Side-chain mutations at the interface of an antibody Fv and a Faecalibaculum protein

The target is a C_GCAxxG_C_C family protein from Faecalibaculum, or possibly one domain of it. The site spans helical surfaces bearing both acidic and basic side chains, together with a loop near the end of the chain.

Target sequence: MSLVEYGEKYYREGGYNCAESVLHAANEYYGLGLHEHDMRCMAGFGGGMFVGSVCGTLVGAQAALSAMIIEVKAHDQMEEIRPASQRLHRNFRNAYNAVECKDIKKDWHTKELKCWKTVEQACRVLEQTVNELELPQAA

Starting Fv sequence: VH: EVQLVQSGAEVKKPGESLKISCKGSGYSGTRLTIGWVRQMPGKGLEWMGIILFQDSRARYSPSFQGQVTISADKSITTAYLQWSSLKASDTAMYYCARFTLALTLDYWGQGTLVTVSS VL: DIVMTQTPLSSPVTLGQPASISCRSSQSLAYADGIADLSWLQQRPGQPPRLLIYDNSNRASGVPDRFSGSGAGTDFTLKISRVEAEDVGVYYCMQQRQHPYTFGGGTKVEIK

Modelled complex:
Amino acid sequence: MSLVEYGEKYYREGGYNCAESVLHAANEYYGLGLHEHDMRCMAGFGGGMFVGSVCGTLVGAQAALSAMIIEVKAHDQMEEIRPASQRLHRNFRNAYNAVECKDIKKDWHTKELKCWKTVEQACRVLEQTVNELELPQAA
Amino acid sequence: EVQLVQSGAEVKKPGESLKISCKGSGYSGTRLTIGWVRQMPGKGLEWMGIILFQDSRARYSPSFQGQVTISADKSITTAYLQWSSLKASDTAMYYCARFTLALTLDYWGQGTLVTVSS
Amino acid sequence: DIVMTQTPLSSPVTLGQPASISCRSSQSLAYADGIADLSWLQQRPGQPPRLLIYDNSNRASGVPDRFSGSGAGTDFTLKISRVEAEDVGVYYCMQQRQHPYTFGGGTKVEIK
Repeated sequence: MSLVEYGEKYYREGGYNCAESVLHAANEYYGLGLHEHDMRCMAGFGGGMFVGSVCGTLVGAQAALSAMIIEVKAHDQMEEIRPASQRLHRNFRNAYNAVECKDIKKDWHTKELKCWKTVEQACRVLEQTVNELELPQAA
Repeated sequence: EVQLVQSGAEVKKPGESLKISCKGSGYSGTRLTIGWVRQMPGKGLEWMGIILFQDSRARYSPSFQGQVTISADKSITTAYLQWSSLKASDTAMYYCARFTLALTLDYWGQGTLVTVSS
Repeated sequence: DIVMTQTPLSSPVTLGQPASISCRSSQSLAYADGIADLSWLQQRPGQPPRLLIYDNSNRASGVPDRFSGSGAGTDFTLKISRVEAEDVGVYYCMQQRQHPYTFGGGTKVEIK
């Protein structure tokens, strides 16, 4: 299954929110080794933390990228996590022209699909970023 | 300080095999990604491919796919470039360089000159 | 493949005068805010290449401030504000926007 197909599994079939869906999809697709209880920390990032703030899909993608890169803590690997995160943020902004949930919903939310198109595109942005960074691909 | 040290110059005949090396030292972290660059005599630079030490998977430029083998031994932090059957057109300088998550080639090896002639 | 075209092929320069090297890509290397996956490399005679500029405009560690990169979209420029004797060599642009990564053909800077 592709990363996008896993995103659909978790968002549309599994009823997970946008942040949860991206991290769960990435965990399965890339073999991140995260357990179910680890990923529950994404629950509060749906709906831009329920106030229309930073898009939950960006948060989920960043969490996945951090899990790929960090062994212990960010300060040990600032020369890696900083440029990787900046690239994810640039690719995300290039795809949506925004980073906050309230602004993204204007073009990407529908009554029928809710935020599925946002989750779909965020999976593509994460995969693009992982590929550009030459990080390990799907197992 | 990061250093990439390449194996010495090689003089070979067409049809012979060859494996050259690029050994890294002095870097922090567990990830090492090495790119290979060819420079034919009097010519510019050509991207050959990249090796990720984490999963030992190589990615090749299409013009080099099937022409060379890129590999790594992460226990000794060494990348390799290998030919099963050299051609005279393989005569070139070969550089390795460290690829970073900022998408830079920030440290370069000294080069390995490969000469293939009858 | 993204084709990188450098001009001029050779740039003879009087010591202390500026030099300007152009690089044009066959496809856009830019993001929405003008940041581009473009590097500049210097290769002095008999030496391996050396990173000068990354992300179009950021100087690598240890690179003198007389070197600067600029440009957007498909047109990029490396400038040397005051050429010094140690600046003699061949300069290459390189794109990291998509695989395969590709280099420009090189521009030779020499003192006339």

Numbering is sequential along each chain, and residues without a heavy-chain or light-chain label belong to the target. All structures and effects on binding are a prediction model's estimates, plausible but unmeasured.

In the starting design, heavy-chain R31 pairs with E80, light-chain D37 pairs with R87, and heavy-chain L101 and L103 rest against L133. Side chains from both antibody chains gather around E134 in the loop.

(1) Heavy-chain R31L ranks far lower than the starting design. The arginine, in CDR-H1, lies against E80 and forms a salt bridge that leucine cannot make. Losing this charge pair may be responsible, but the mutant cannot be placed reliably on the target, so its contacts are unknown.

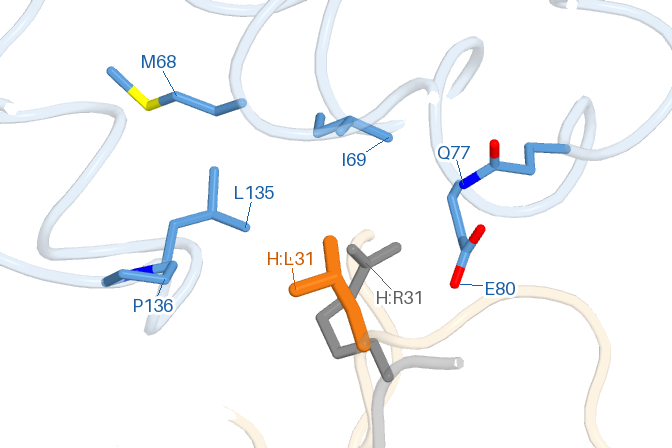
Heavy-chain R31L, with the old side chain in gray, the new one in orange and target residues including I69, E80 and P136 in blue. These views use one predicted model apiece and draw its polar contacts as dashes; only those that persist from model to model count as bonds in the text.

(2) With heavy-chain Q54K, predicted affinity is much lower. The CDR-H2 glutamine rests on P136, whereas the lysine mutant has no dependable bound arrangement. A longer, charged side chain may be poorly suited to the nonpolar proline ring.

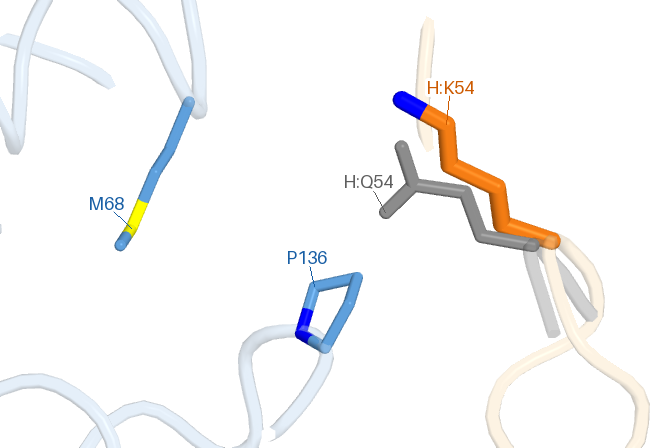
Heavy-chain Q54K with target M68 and P136.

(3) Heavy-chain R31H is computed to be strongly unfavorable. Histidine is shorter than arginine and mostly neutral, so it probably cannot replace the salt bridge to E80. As with leucine, the mutant's placement is too uncertain to assign contacts.

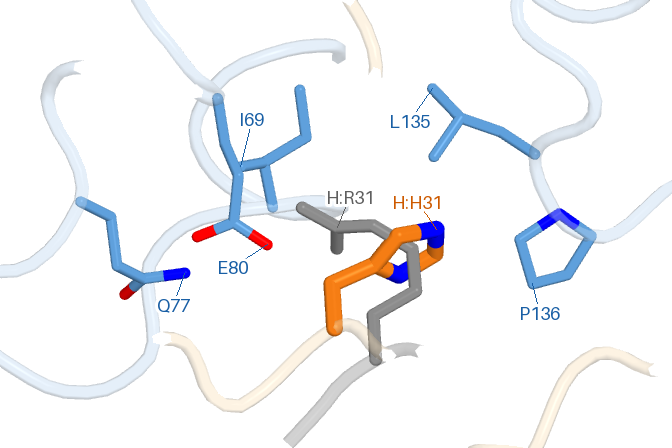
Heavy-chain R31H with target I69, Q77, E80, L135 and P136.

(4) The modelled interface deteriorates sharply with heavy-chain D55S. This CDR-H2 aspartate only grazes P136 and Q137, and the serine mutant yields no trustworthy complex. Such marginal contacts do not explain so large an effect.

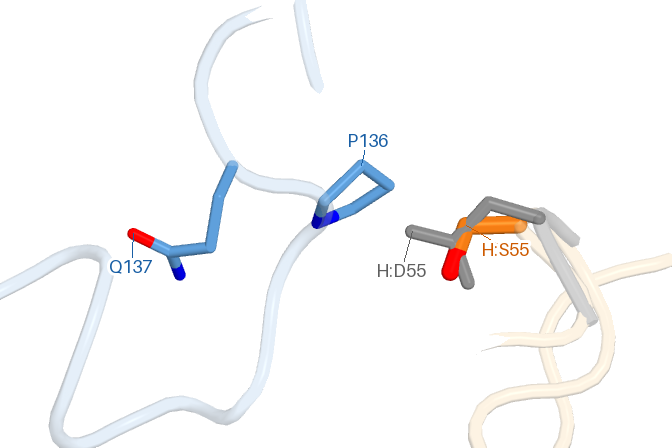
Heavy-chain D55S, superimposed on the earlier design's pose, with target P136 and Q137.

(5) Heavy-chain L103Q ranks much lower, leaving the starting design as the best design so far. The CDR-H3 leucine sits against R87 and L133, while the mutant's position on the target is unresolved. A polar amide is presumably a poor substitute for hydrocarbon beside L133.

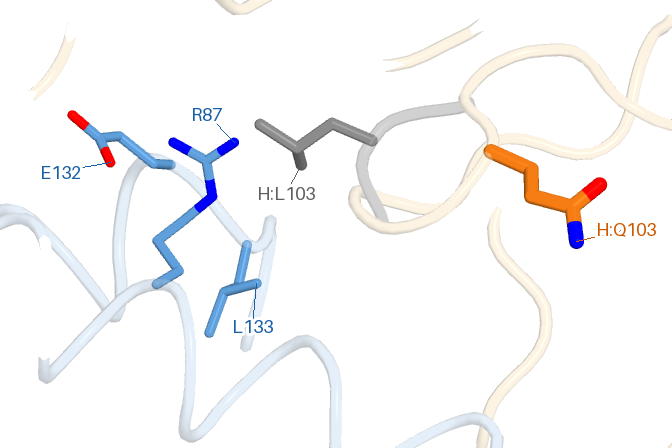
Heavy-chain L103Q, superimposed on the earlier design's pose, with target R87, E132 and L133.

(6) Light-chain H99K gives much higher predicted affinity and is carried forward. The CDR-L3 histidine offers E134 a hydrogen bond. Lysine instead lies against E134, forms a salt bridge with it, and hydrogen bonds to both the backbone and side chain of N131. Heavy-chain R59 also gains packing against E134 and a hydrogen bond to the L135 backbone. Lysine's reach and positive charge probably let it serve the carboxylate and nearby polar groups together.

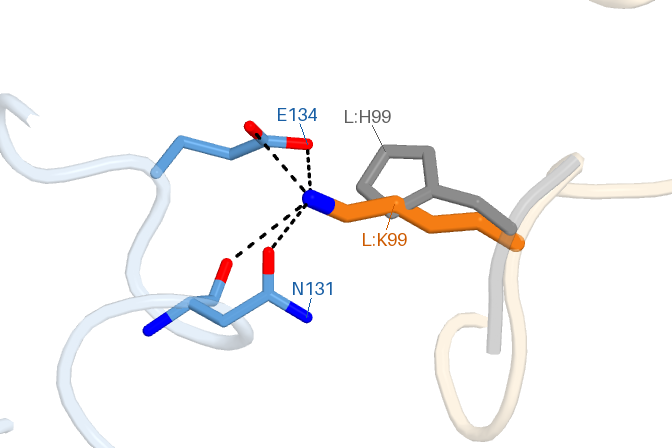
Light-chain H99K with target N131 and E134.

(7) Heavy-chain T33Y ranks far lower than the best design so far and is set aside. The CDR-H1 threonine has no consistent target contact, whereas tyrosine rests on E134 and hydrogen bonds to the backbone of L133 and E134. Light-chain D37 gains a salt bridge to R90, but heavy-chain Q54 leaves P136 and heavy-chain R59 loses its bond to L135. The ring may disturb its neighbors here, although the contacts do not account for the size of the decline.

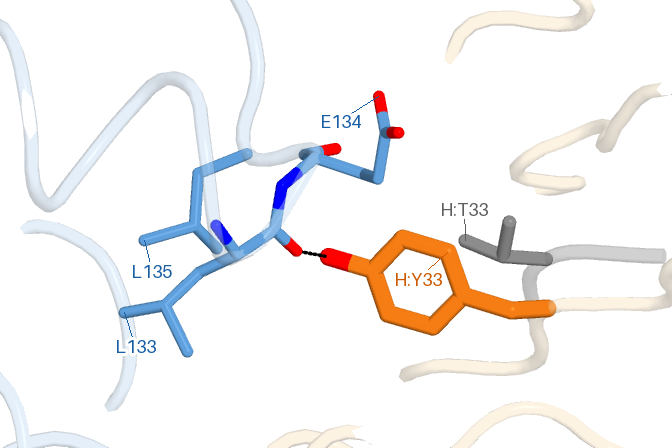
Heavy-chain T33Y with target L133, E134 and L135.

(8) Heavy-chain R31L, now made alongside light-chain K99, is computed to be unfavorable and is not kept. Here the arginine bridges to E80, hydrogen bonds to the backbone of M68 and I69, and contacts I69 and L135. Leucine retains only the packing against I69. The heavy-chain Q54 contact with P136 and the heavy-chain R59 bond to L135 also disappear. Nothing evident compensates for the lost polar interactions.

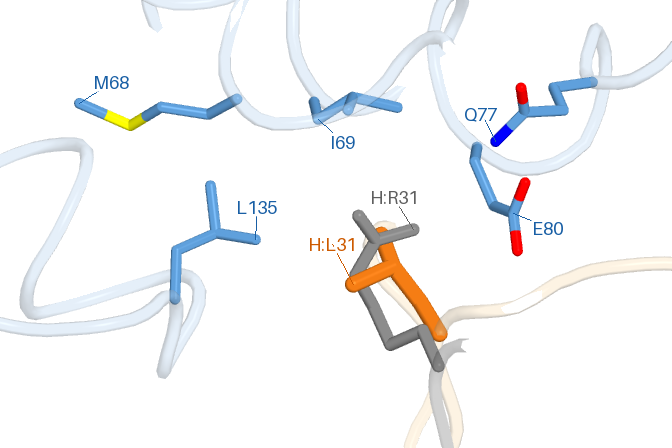
Heavy-chain R31L with target M68, I69, Q77, E80 and L135.

(9) With heavy-chain R31L, heavy-chain F99R and light-chain Q96Y together, the modelled interface improves, and this mutant becomes the best design so far. In CDR-H3, phenylalanine's packing against E134 gives way to an arginine that forms a salt bridge with E134 and a hydrogen bond to the L133 backbone. Heavy-chain L31 lacks the former salt bridge, but contacts I69, E80 and P136 and bonds to E80 through its own backbone. Light-chain Y96 only brushes R87, where glutamine had no lasting contact. Elsewhere, heavy-chain Y27, R98 and L101 gain contacts with E80, E79 and P83, respectively. Heavy-chain T30 loses its bond to E71, and heavy-chain R59 loses its polar links to E134 and L135. The new charge pair at E134 is a plausible contributor, but no single mutation can be credited.

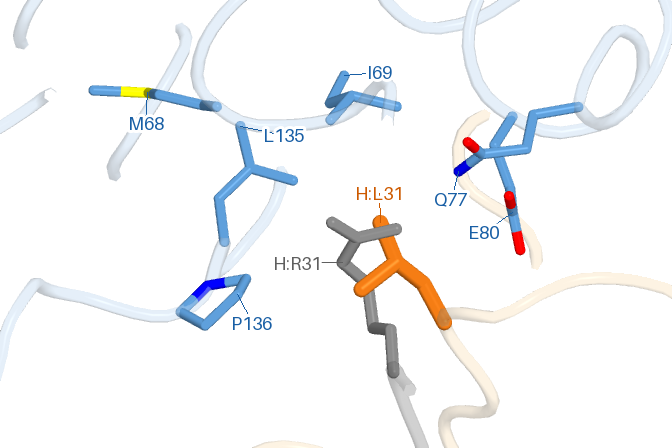
Heavy-chain R31L in the triple mutant, with target residues including I69, E80 and P136.

(10) Predicted affinity is higher when heavy-chain T33Y is added to this design, and the mutation is retained. Tyrosine again replaces a threonine without steady contacts, lying against E134 and bonding to the backbone of L133 and E134. Heavy-chain L101 gains contact with L133, while heavy-chain L31, I50 and Q54 lose theirs with I69, E134 and P136, respectively. The tyrosine's own contacts match those in mutant 7, so the reversal presumably reflects its surroundings. Replacing heavy-chain F99 may help accommodate the ring, but this is not tested separately.

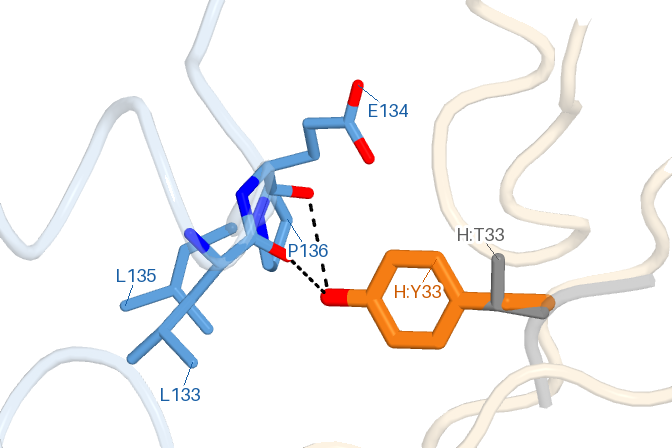
Heavy-chain T33Y with target L133, E134, L135 and P136.

(11) Light-chain D33F leaves the ranking essentially unchanged and is not adopted. The CDR-L1 aspartate scarcely reaches R90, while phenylalanine settles against R93. However, light-chain D37 loses its salt bridge to R90, and light-chain R97 approaches the similarly charged R87. These changes may offset the added packing.

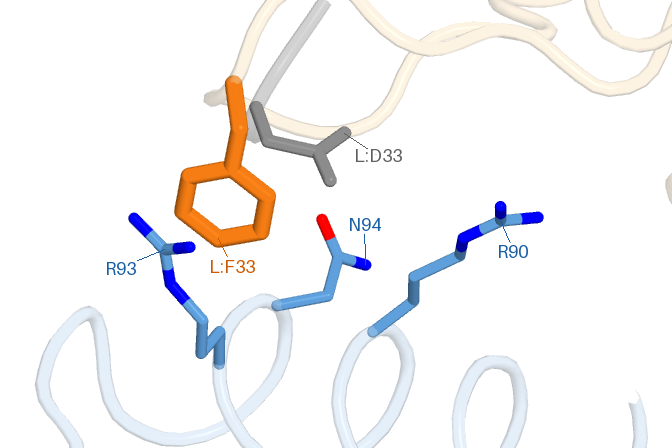
Light-chain D33F with target R90, R93 and N94.

(12) The modelled interface deteriorates with light-chain D37A, so the aspartate stays. This CDR-L1 residue forms salt bridges with both R87 and R90, whereas alanine makes no persistent contact. Light-chain Y31 also loses its packing against N94. Light-chain D33 now pairs with R90, but apparently cannot replace a carboxylate that engages both arginines.

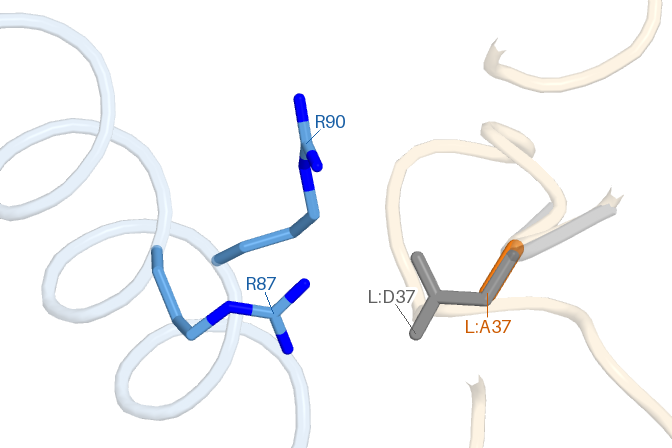
Light-chain D37A with target R87 and R90.

(13) Heavy-chain Y33F is computed to be about neutral, and the best design so far keeps its tyrosine. Phenylalanine preserves the packing against E134 but loses the hydrogen bonds to the target backbone, while heavy-chain T30 gains a bond to E80. The ring may therefore matter more than the hydroxyl, although that new bond could be compensating.

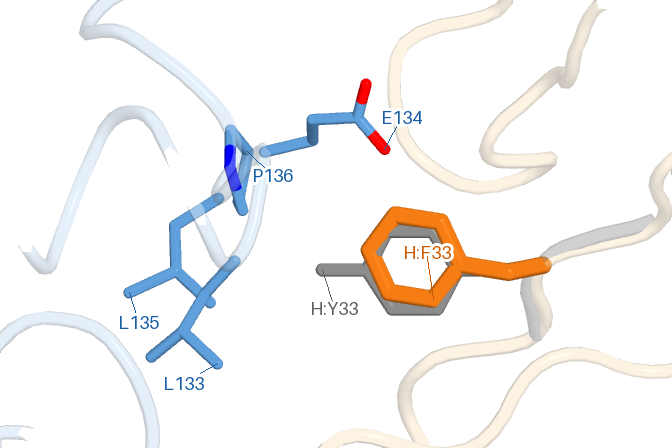
Heavy-chain Y33F with target L133, E134, L135 and P136.

(14) Heavy-chain T30R, L31H and L52I together leave predicted affinity about the same and are not carried forward. Heavy-chain R30 exchanges threonine's hydrogen bond to Q77 for a salt bridge to E71, and heavy-chain H31 adds I69 to leucine's contacts. Both keep their backbone bonds to E80. Heavy-chain I52 rests on E134, where leucine met P136. Heavy-chain Q54, D55 and L101 gain contacts with P136, Q137 and L135, respectively, while heavy-chain R59 leaves E134 and heavy-chain L101 leaves P83. The individual effects could be small or could cancel.

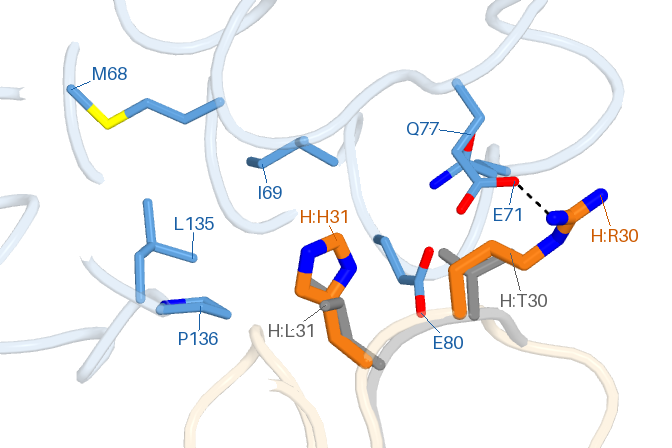
Heavy-chain L31H and T30R with target residues including I69, E71, Q77 and E80.

The best design overall is mutant 10, which carries heavy-chain R31L, T33Y and F99R with light-chain Q96Y and H99K. It ranks far higher than the starting design, and its interface is predicted with confidence.

Final Fv sequence: VH: EVQLVQSGAEVKKPGESLKISCKGSGYSGTLLYIGWVRQMPGKGLEWMGIILFQDSRARYSPSFQGQVTISADKSITTAYLQWSSLKASDTAMYYCARRTLALTLDYWGQGTLVTVSS VL: DIVMTQTPLSSPVTLGQPASISCRSSQSLAYADGIADLSWLQQRPGQPPRLLIYDNSNRASGVPDRFSGSGAGTDFTLKISRVEAEDVGVYYCMQYRQKPYTFGGGTKVEIK

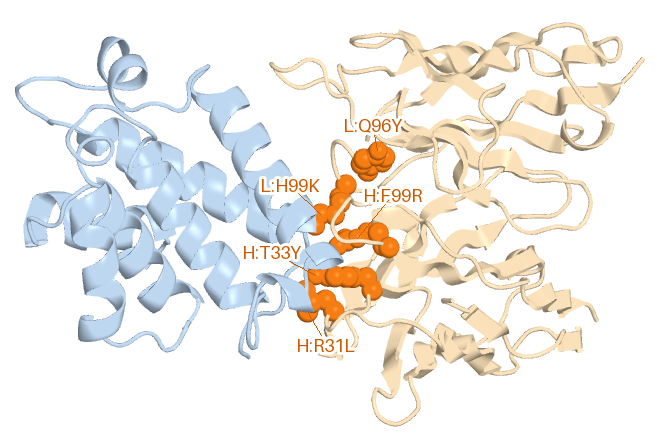
The whole final complex, with the target in pale blue, the binder in pale orange and side chains that differ from the start as orange spheres.

The predictions favor long, positively charged side chains around E134 that also reach the nearby target backbone. Light-chain K99 has the clearest support, while heavy-chain R99 is supported only as part of a combination. An aromatic ring at heavy-chain position 33, either tyrosine or phenylalanine, suits this loop once that combination is present; without it, tyrosine is strongly disfavored.

On the helices, the predictions favor an acidic residue at light-chain position 37 facing R87 and R90, flanked by the packing of light-chain Y31 and I35. They also favor a nonpolar residue at heavy-chain position 103, which joins heavy-chain L101 against L133. Heavy-chain position 31 prefers arginine among the residues tried singly, but other side chains appear tolerated in designs whose CDR-H1 backbone engages E80. The changes to avoid, by these predictions, are removing that arginine on its own, trimming light-chain D37 to alanine and, at least in the starting design, making heavy-chain L103Q, Q54K or D55S.